A leucine on a helix of human mitochondrial mRNA pseudouridine synthase RPUSD3 marks one edge of the binding site, where three CDR1 residues of the starting nanobody gather around it. CDR2 and CDR3 spread over neighbouring loops, strands and a second helix.

Target sequence: LGVRPVPEDAGFGTEARHQRQPRGSCQRSGPLGDQPFAGLLPKNLSREELVDALRAAVVDRKGPLVTLNKPQGLPVTGKPGELTLFSVLPELSQSLGLREQELQVVRASGKESSGLVLLSSCPQTASRLQKYFTHARRAQRPTATYCAVTDGIPAASEGKIQAALKLEHIDGVNLTVPVKAPSRKDILEGVKKTLSHFRVVATGSGCALVQLQPLTVFSSQLQVHMVLQLCPVLGDHMYSARVGTVLGQRFLLPAENNKPQRQVLDEALLRRLHLTPSQAAQLPLHLHLHRLLLPGTRARDTPVELLAPLPPYFSRTLQCLGLRLQ

Starting nanobody: EVQLVESGGGLVKPGGSLRLSCAASGFTFSNYAAAWFRQAPGKEREFVSAISWSGSTYYADSVKGRFTISRDNAKNSLYLQMNSLRAEDTAVYYCAATPGYEDFYSSHEFDYWGQGTLVTVSS

Modelled complex:
């Protein structure tokens, strides 16, 4: 009779079972025009200022584990002398009162994204969790869930995105390029097959709030995966130009025309976001590592869930577009 | 067919130097990130140093300032210059490579591995 099967989560957790859609209100902020996006890391940070920012970004501490909400645009690794997460771990450890204990990165969101970074002051714990994450990923059991706002709505409400990807070095820029039907020679040249799962959580104003779960590791894979769905991540100034529009239909542009350029949003979307075109050219990437599942302490324990709050600019965008994360 | 072969290990006194080499074959080495890991007896394999395919370098705190990673793509080779060696540097050193991994180097994400070369630092 009226019995409906409860939709099963494909590793997306309880957020998929309860969805609330706020009415399409957008909180207008007068000073937003002078400071377009709140919560961004300032340019030209000193080393000390970066350590202070990361200390303020701690969202949880349990035993040897320290959890950060990494600001968008902070590289995890880089050149010697460059300010990165990795480069300031000793100072961060001292700031947190872990003086004799080195912090190790267990899991991190990438440079262009924001969100969870998991650190450990215990090498054995770090190694165990790194093994756990890799094993889970290879067994297609996702443990990381990103939230993204996309310009465009994927045709399916959930699915898998598979793509063979390669790094290309063009005019001093490292770009991730899809490779169709890769050969064995392509694989040996560094082409790697990638996989992510996605689910559309909400839609509004021609945009979607999408949950993404990567099952592989590759530079910029989630951005390129969404470009391949013709739904670039909002604030993607590297790959969004690969999606063209002719007579209202979206299509992929050829690889040779894939140069990075600032994302262009249509006029209706700019109005909904309360942004000028010049402000939209400065949109931060709306890709956030929101949730990590960790194994429980004992075999009978439920998995531990770590959450990183959405950055203020991300939350503002959701409000403007009438999207809600449950 | 894919091979990474380390060489240059040996016995050295504390304070001494060694240069490790890793010869790559069977794949396009220049398109890969490459790294050195080490494993002391009874311990877990640990990160030592990495170099991205674009040339950015990374070092574990324990070796920073003493070790230098480099690559020669024309010779399909990776190097580790180890100076001011200490007893705690004693380990089997492994060369590893992976494509498309620029942000963080965990040993569990590397696709190709060498068999290792032993470095012993003792009086």
């Amino acid at each position: 009779l009226g019995v409906r099967p409860v939709p099963e989560d494909a590793g997306f957790g309880t957020e998929a079972r309860h969805q609330r859609q706020p009415r399409g209100s957008c909180q207008r902020s007068g000073p937003l025009g002078d400071q377009p996006f709140a919560g961004l890391l300032p340019k030209n940070l000193s080393r000390e200022e970066l350590v202070d920012a990361l200390r303020a970004a701690v969202v949880d501490r349990k035993g040897p584990l320290v959890t950060l909400n990494k600001p968008q645009g902070l590289p995890v690794t880089g050149k010697p002398g460059e300010l990165t997460l990795f480069s300031v771990l000793p100072e961060l450890s001292q700031s947190l009162g872990l003086r004799e204990q080195e912090l190790q990165v267990v899991r991190a969101s990438g440079k262009e994204s924001s969100g969870l970074v998991l650190l450990s002051s215990c090498p054995q714990t770090a190694s165990r969790l790194q093994k756990y994450f890799t094993h889970a990923r290879r067994a297609q059991r996702p443990t990381a869930t990103y939230c993204a706002v996309t310009d465009g709505i994927p045709a399916a409400s959930e699915g898998k995105i598979q793509a063979a990807l390669k790094l290309e070095h063009i005019d001093g820029v490292n770009l991730t390029v899809p490779v169709k039907a890769p050969s064995r020679k392509d694989i040996l040249e560094g082409v790697k097959k990638t996989l992510s799962h996605f689910r559309v959580v909400a839609t509004g104003s021609g945009c979607a709030l999408v949950q993404l779960q990567p099952l592989t590791v590759f530079s910029s894979q989630l951005q390129v995966h969404m470009v391949l769905q013709l739904c670039p991540v909002l604030g993607d100034h590297m790959y969004s130009a690969r999606v063209g529009t002719v007579l209202g239909q979206r299509f992929l542009l050829p690889a040779e025309n894939n140069k990075p350029q600032r994302q262009v949003l249509d006029e209706a979307l700019l109005r909904r976001l309360h942004l000028t075109p010049s402000q939209a050219a400065q949109l931060p990437l709306h890709l956030h590592l929101h949730r990590l599942l960790l194994p429980g302490t004992r075999a009978r324990d439920t998995p531990v869930e770590l959450l990183a709050p959405l950055p203020p600019y991300f939350s503002r965008t959701l409000q403007c577009l009438g999207l809600r994360l449950q | 067919e894919v091979q990474l072969v380390e060489s240059g290990g040996g016995l050295v006194k504390p304070g001494g130097s060694l240069r490790l080499s890793c010869a790559a074959s069977g794949f396009t080495f220049s398109n890969y990130a490459a790294a050195w890991f080490r494993q002391a007896p009874g311990k877990e394999r640990e990160f030592v140093s990495a170099i991205s395919w674009s040339g950015s370098t990374y070092y574990a705190d324990s070796v920073k300032g003493r070790f230098t990673i480099s690559r020669d793509n024309a010779k399909n080779s990776l190097y580790l210059q180890m100076n001011s060696l200490r007893a705690e540097d004693t380990a089997v050193y492994y060369c590893a490579a992976t494509p498309g991994y620029e942000d963080f180097y965990s040993s569990h994400e590397f696709d190709y591995w060498g068999q290792g070369t032993l470095v012993t630092v003792s009086s």

All structures and effects on binding are computed from a model's assessment of the interface, and none is measured. Numbering is sequential along each chain, not by an antibody scheme, and residues belong to the binder unless assigned to the target. The parent is the best design so far.

## Trial 1: S107T and F110Y

With S107T and F110Y in CDR3, the design scores far below the parent. Neither original residue holds a steady target contact, and the variant cannot be placed reliably, so contacts do not explain the loss.

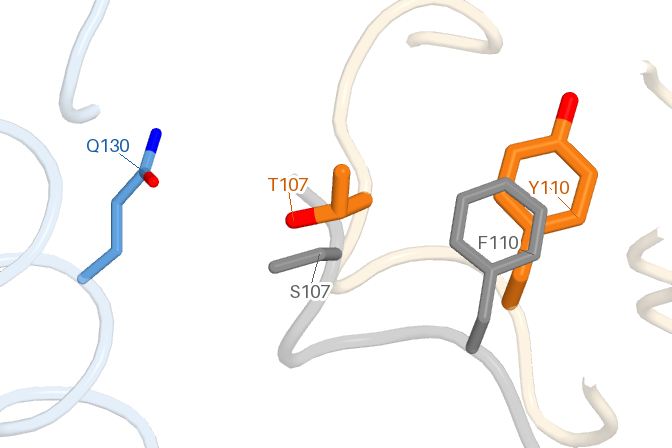
S107T and F110Y near target Q130, with old side chains gray, new ones orange and target residues blue. Throughout, dashed lines are the polar contacts of just the one model drawn; the text goes by what most predictions agree on, which may be fewer bonds.

## Trial 2: S56T and F110Y

Pairing S56T in CDR2 with F110Y greatly reduces predicted binding. S56 originally rests against target G78, but the variant has no dependable pose to compare. Suspicion falls on the shared F110Y.

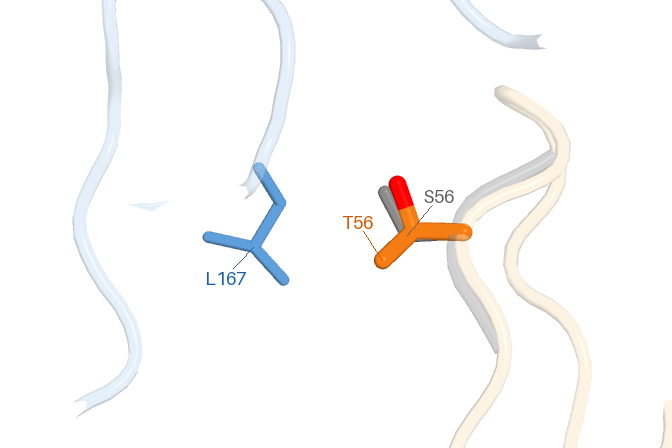
S56T with target L167, the old binder overlaid on the new pose.

## Trial 3: D103L and F110Y

D103L and F110Y, both in CDR3, are predicted to destabilize the complex severely. D103 only grazes target V76, T77, G110 and K111, and the new binding mode is again uncertain. The added hydroxyl at 110 may disturb the loop's base, although it is not tested alone.

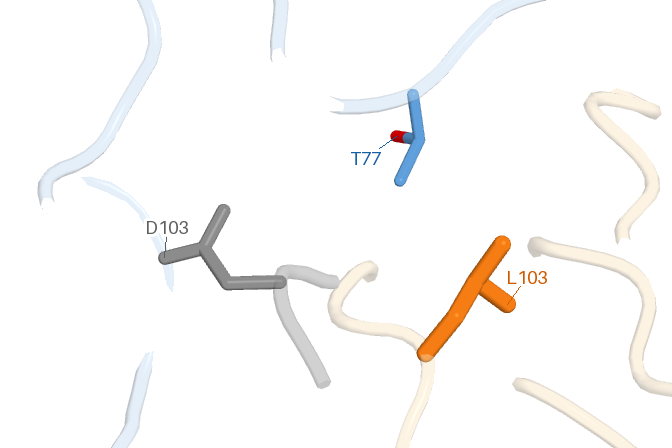
D103L with target T77, the old binder overlaid on the new pose.

## Trial 4: S54E and D103E

S54E in CDR2 and D103E in CDR3 leave predicted binding essentially unchanged. Both longer side chains reach the surface: E54 hydrogen-bonds to target H169, and E103 meets target V76. Losses elsewhere, including W53 against target N174, may cancel these gains.

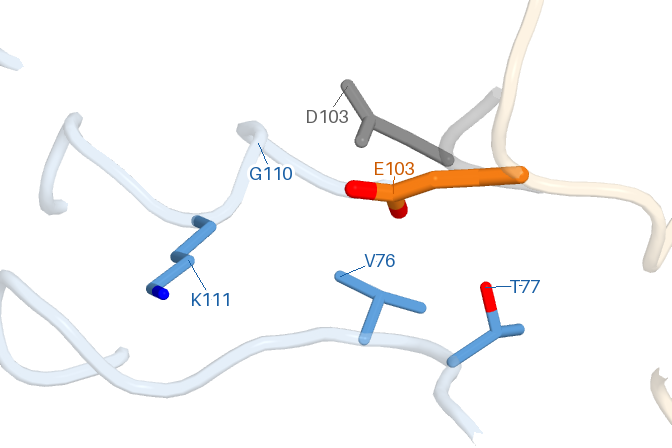
D103E among target V76, T77, G110 and K111.

## Trial 5: Y58T and D111E

Predicted affinity increases with Y58T in CDR2 and D111E in CDR3, and both are carried forward. The smaller T58 keeps the contact with target T77 and adds target F86, while T57 gains a backbone hydrogen bond to target G78. E111 just reaches target K192, where aspartate had no steady partner. Either substitution could be responsible.

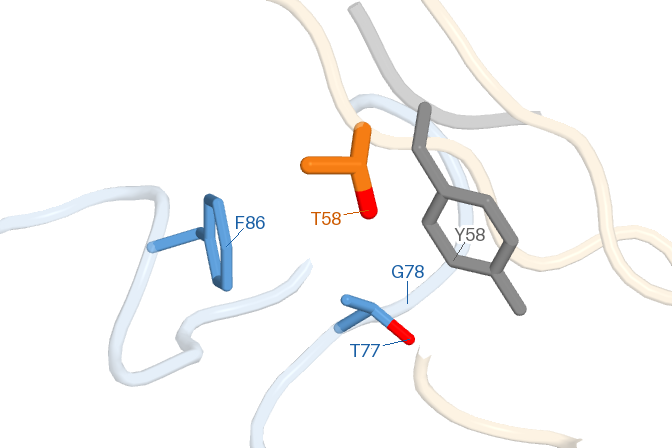
Y58T beside target T77, G78 and F86.

## Trial 6: A34M, F110Y and E111D

A34M in CDR1, combined with F110Y and the reversion E111D, scores below the parent. Positions 34 and 110 lack steady target contacts before and after. D111 forms a salt bridge with target K192, but Y32 loses its hydrogen bond to the target I187 backbone, suggesting an indirect disturbance of the loops.

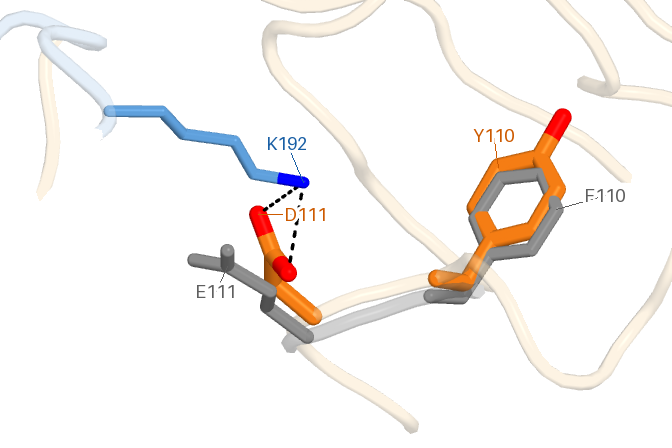
E111D and F110Y with target K192.

## Trial 7: D103E and S106D

D103E and S106D in CDR3 slightly improve predicted binding and enter the parent. Position 103 stays against target V76 but gives up its hydrogen bonds to target T77, and position 106 stays against target Q130. The added negative charge may suit that basic target helix, although the direct contacts show no clear gain.

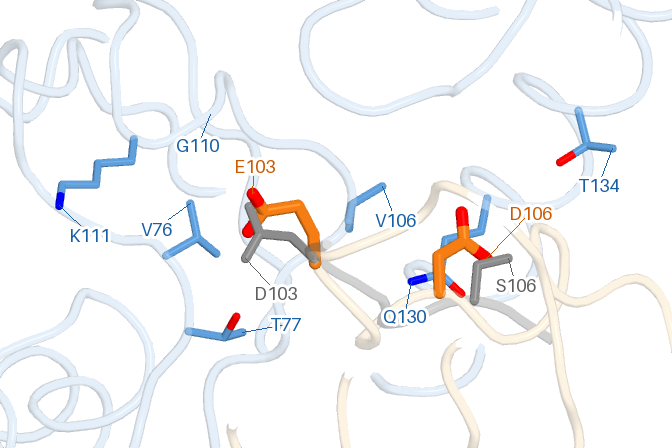
D103E and S106D with target V76, T77, K111, Q130 and T134.

## Trial 8: S54E and E102D

With S54E in CDR2 and E102D in CDR3, predicted affinity decreases. E54 merely preserves serine's hydrogen bond to target N174. Binder position 102 trades a backbone hydrogen bond to target T77 for contact with target V217, and the backbone bond to target S219 passes from G100 to Y101. This rearrangement may contribute to the loss.

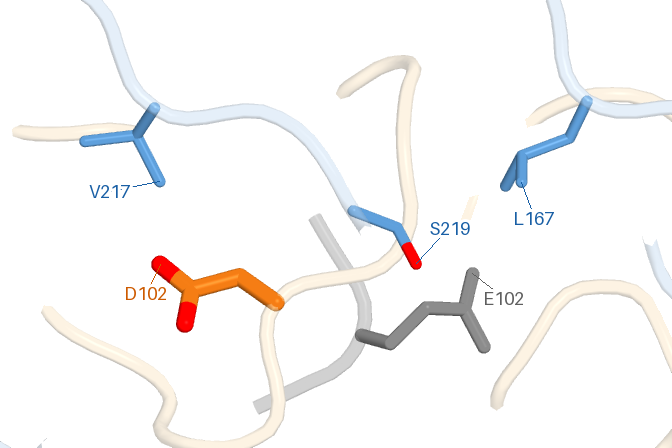
Binder E102D near target L167, V217 and S219.

## Trial 9: T98E

T98E alone, in CDR3, scores level with the parent and is not kept. Threonine has no steady partner, whereas glutamate forms a salt bridge with target K192. The cost of stripping water from both charges may offset their attraction.

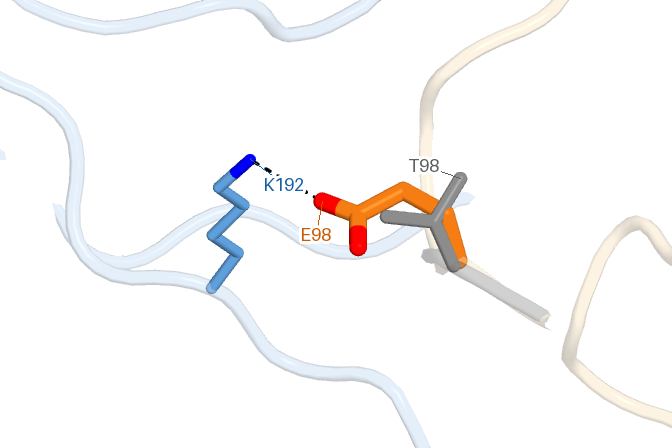
T98E with target K192.

## Trial 10: T58Y

The CDR2 reversion T58Y is predicted to stabilize the complex slightly and is retained. Threonine touches target T77 and hydrogen-bonds to the target G78 backbone, while tyrosine lies against both. A broad ring apparently suits this loop, which hints that D111E supplied the gain in trial 5.

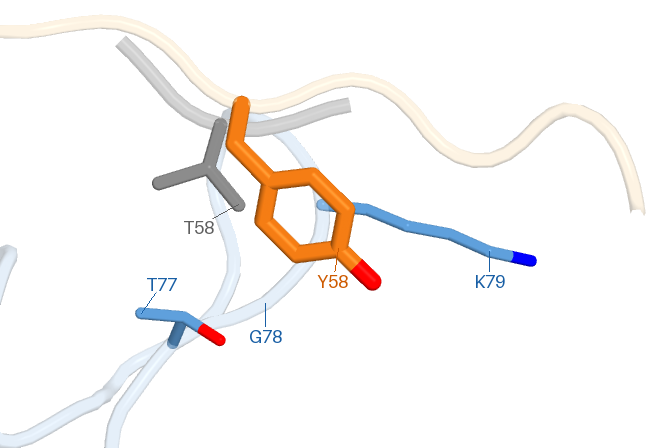
T58Y beside target T77, G78 and K79.

## Trial 11: E111D

Shortening a CDR3 acid through E111D leaves predicted affinity about the same, so E111 stays. In this parent glutamate forms a salt bridge with target K192, and aspartate preserves it. The loss in trial 6 therefore more plausibly reflects A34M or F110Y, and any advantage of E111 seems to depend on context.

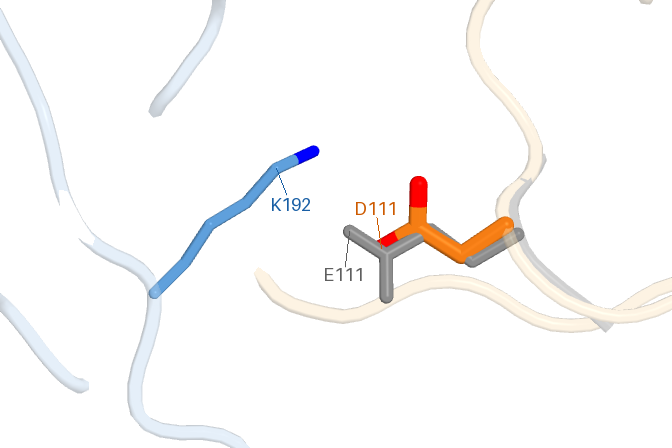
E111D with target K192.

## Trial 12: D61R, T98E and E111D

The framework substitution D61R, together with T98E and E111D in CDR3, reduces predicted binding. R61 keeps aspartate's contact with target P90 and adds target E102. E98 takes the salt bridge to target K192, leaving D111 only a glancing contact, so the two acids may compete for one lysine.

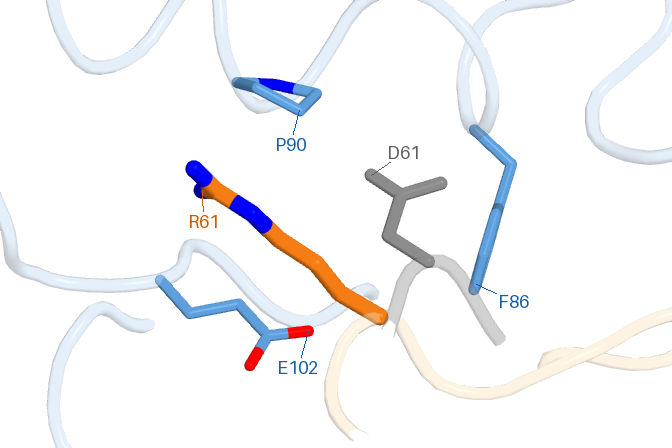
D61R with target F86, P90 and E102.

## Trial 13: D61R, T98E and E102D

D61R and T98E, now with E102D in CDR3, score slightly above the parent, and all three are adopted. The pose shifts, and position 61 leaves target P90 to hydrogen-bond with the backbones of target E102 and S121, a role suited to arginine's long reach. E98 pairs with target K192, while binder position 102 leaves target L167 and only brushes target S219. The contrast with trial 12 could come from D102 or from keeping E111.

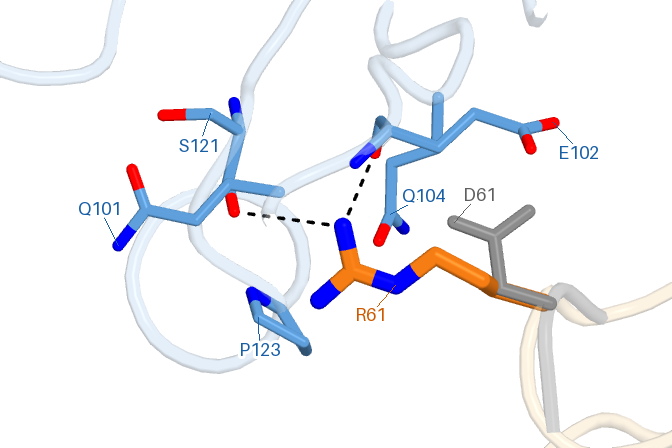
D61R with target Q101, E102, Q104, S121 and P123, the old binder overlaid on the new pose.

## Trial 14: S54E and Y101L

Predicted binding is unchanged by S54E in CDR2 with Y101L in CDR3. E54 turns a marginal contact with target N174 into a hydrogen bond. Position 101 only skims the surface near target L167 with either side chain, so its ring appears dispensable.

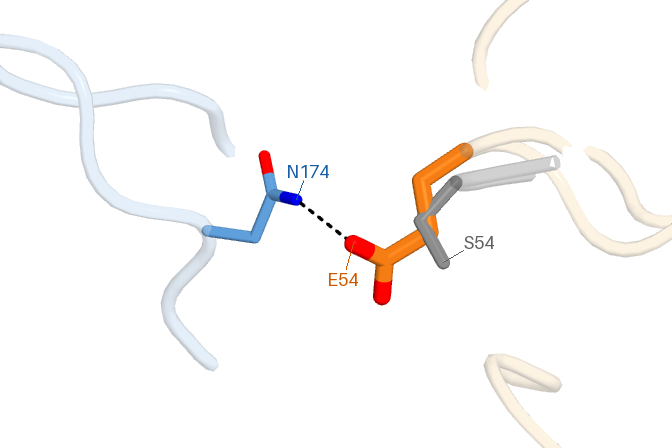
S54E beside target N174.

## Trial 15: S54E

On its own, S54E is predicted to destabilize the complex. The hydrogen bond to target N174 forms again, but the pose shifts, separating S56 from target T77 and G78 and breaking the salt bridge between E44 and target K131. One local bond seems a poor exchange, and Y101L may have compensated in trial 14.

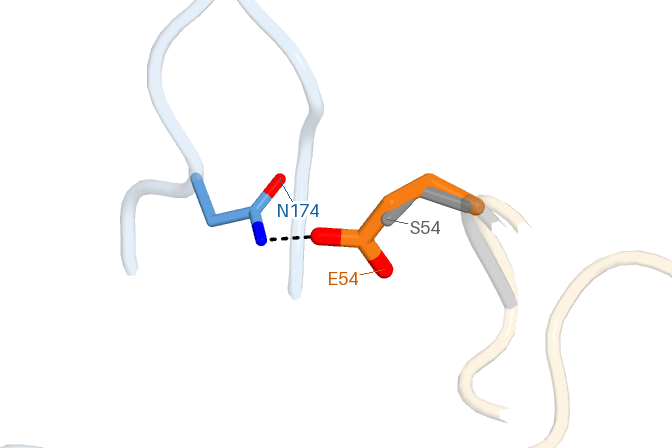
S54E with target N174, the old binder overlaid on the new pose.

## Trial 16: N31R and S54T

N31R in CDR1 and S54T in CDR2 score about even with the parent. Position 31 exchanges a hydrogen bond to the target E189 backbone for one to that of target L167, plus a salt bridge with target E168. T54 meets target H169. However, F27 and Y32 lose target L188 as the pose moves, possibly erasing the benefit.

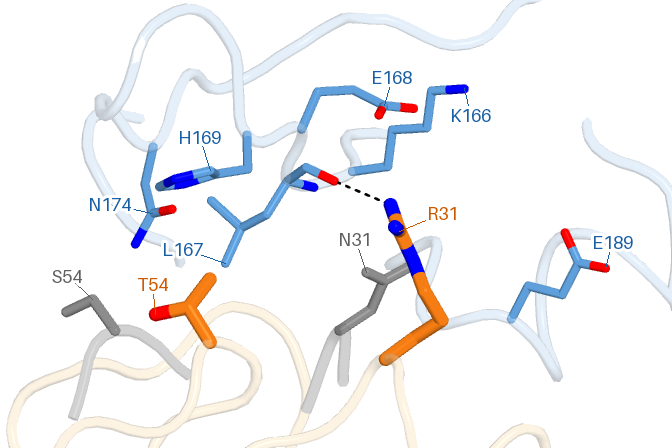
N31R and S54T with target L167, E168, H169, N174 and E189.

## Trial 17: N31R and S54E

When N31R is paired with S54E, predicted affinity decreases. R31 makes the same new contacts, packing against target L188 is again lost, and E54 hydrogen-bonds to target H169. Only position 54 differs from trial 16, so glutamate appears less suitable than threonine, perhaps because target E168 lies nearby.

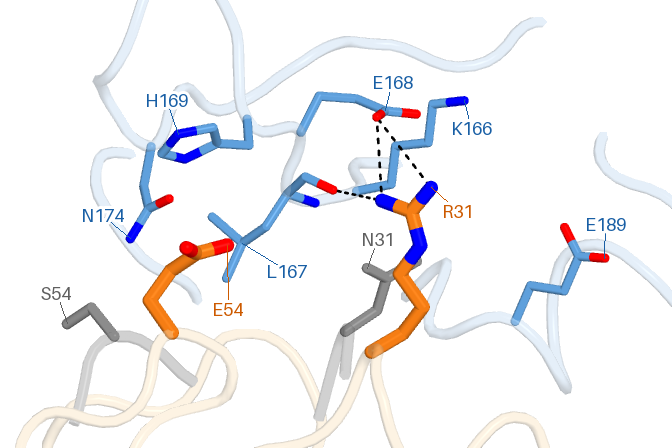
N31R and S54E with target L167, E168, H169, N174 and E189.

## Trial 18: S56H and T57N

S56H and T57N in CDR2 leave predicted binding unchanged and are not kept. H56 adds a hydrogen bond to the target T77 backbone, and N57 retains the backbone bond to target G78 while reaching target P80. Neighbouring Y58 and Y59 lose contacts, which may balance these additions.

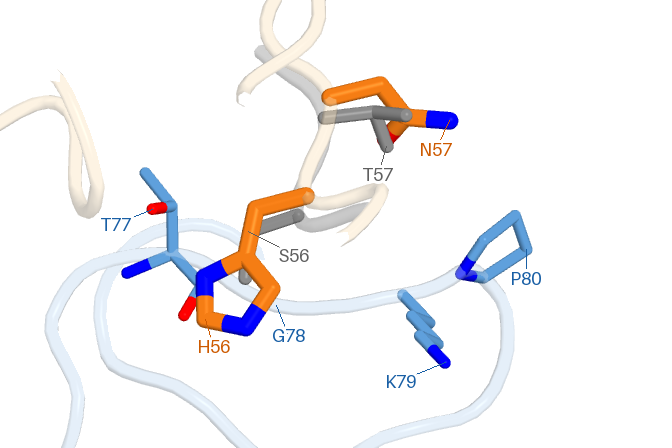
S56H and T57N along target T77, G78, K79 and P80.

## What the predictions favor

The best design comes from trial 13 and scores far above the start, with a confidently modelled interface. It carries D61R, T98E, E102D, D103E, S106D and D111E.

Final sequence: EVQLVESGGGLVKPGGSLRLSCAASGFTFSNYAAAWFRQAPGKEREFVSAISWSGSTYYARSVKGRFTISRDNAKNSLYLQMNSLRAEDTAVYYCAAEPGYDEFYDSHEFEYWGQGTLVTVSS

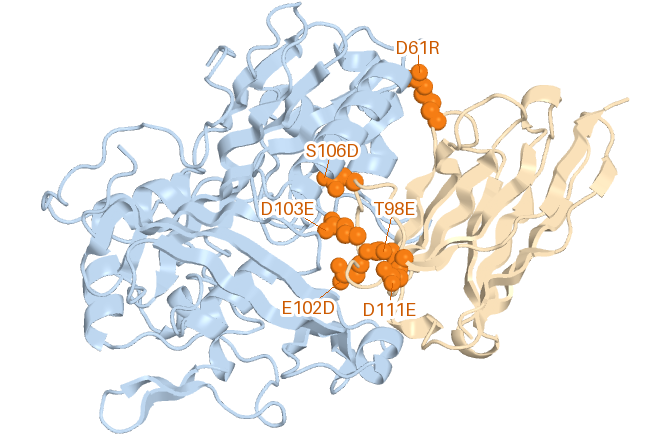
The final complex, with the target pale blue, the binder pale orange and side chains that differ from the start as orange spheres.

The predictions favor an acidic CDR3 facing the target's basic residues. E98 pairs with target K192, D106 with target R107 and R137, and E109 with target R138, while E103 hydrogen-bonds to the target backbone. The framework contributes basic R61 and K64 near target E102, and acidic E44 opposite target K131. The retained substitutions arrive in groups, so their individual shares remain uncertain.

Aromatic side chains supply much of the modelled packing: F27 and Y32 on target L188, W53 on target L167, Y58 and Y59 on target F86, and F104 on target V76, V105 and V106. The predictions also favor a small polar residue over glutamate at 54, and phenylalanine at 110, since every design with tyrosine there scores below its parent. They give no support to adding hydrogen bonds or salt bridges at the expense of the existing packing around target L188 and T77.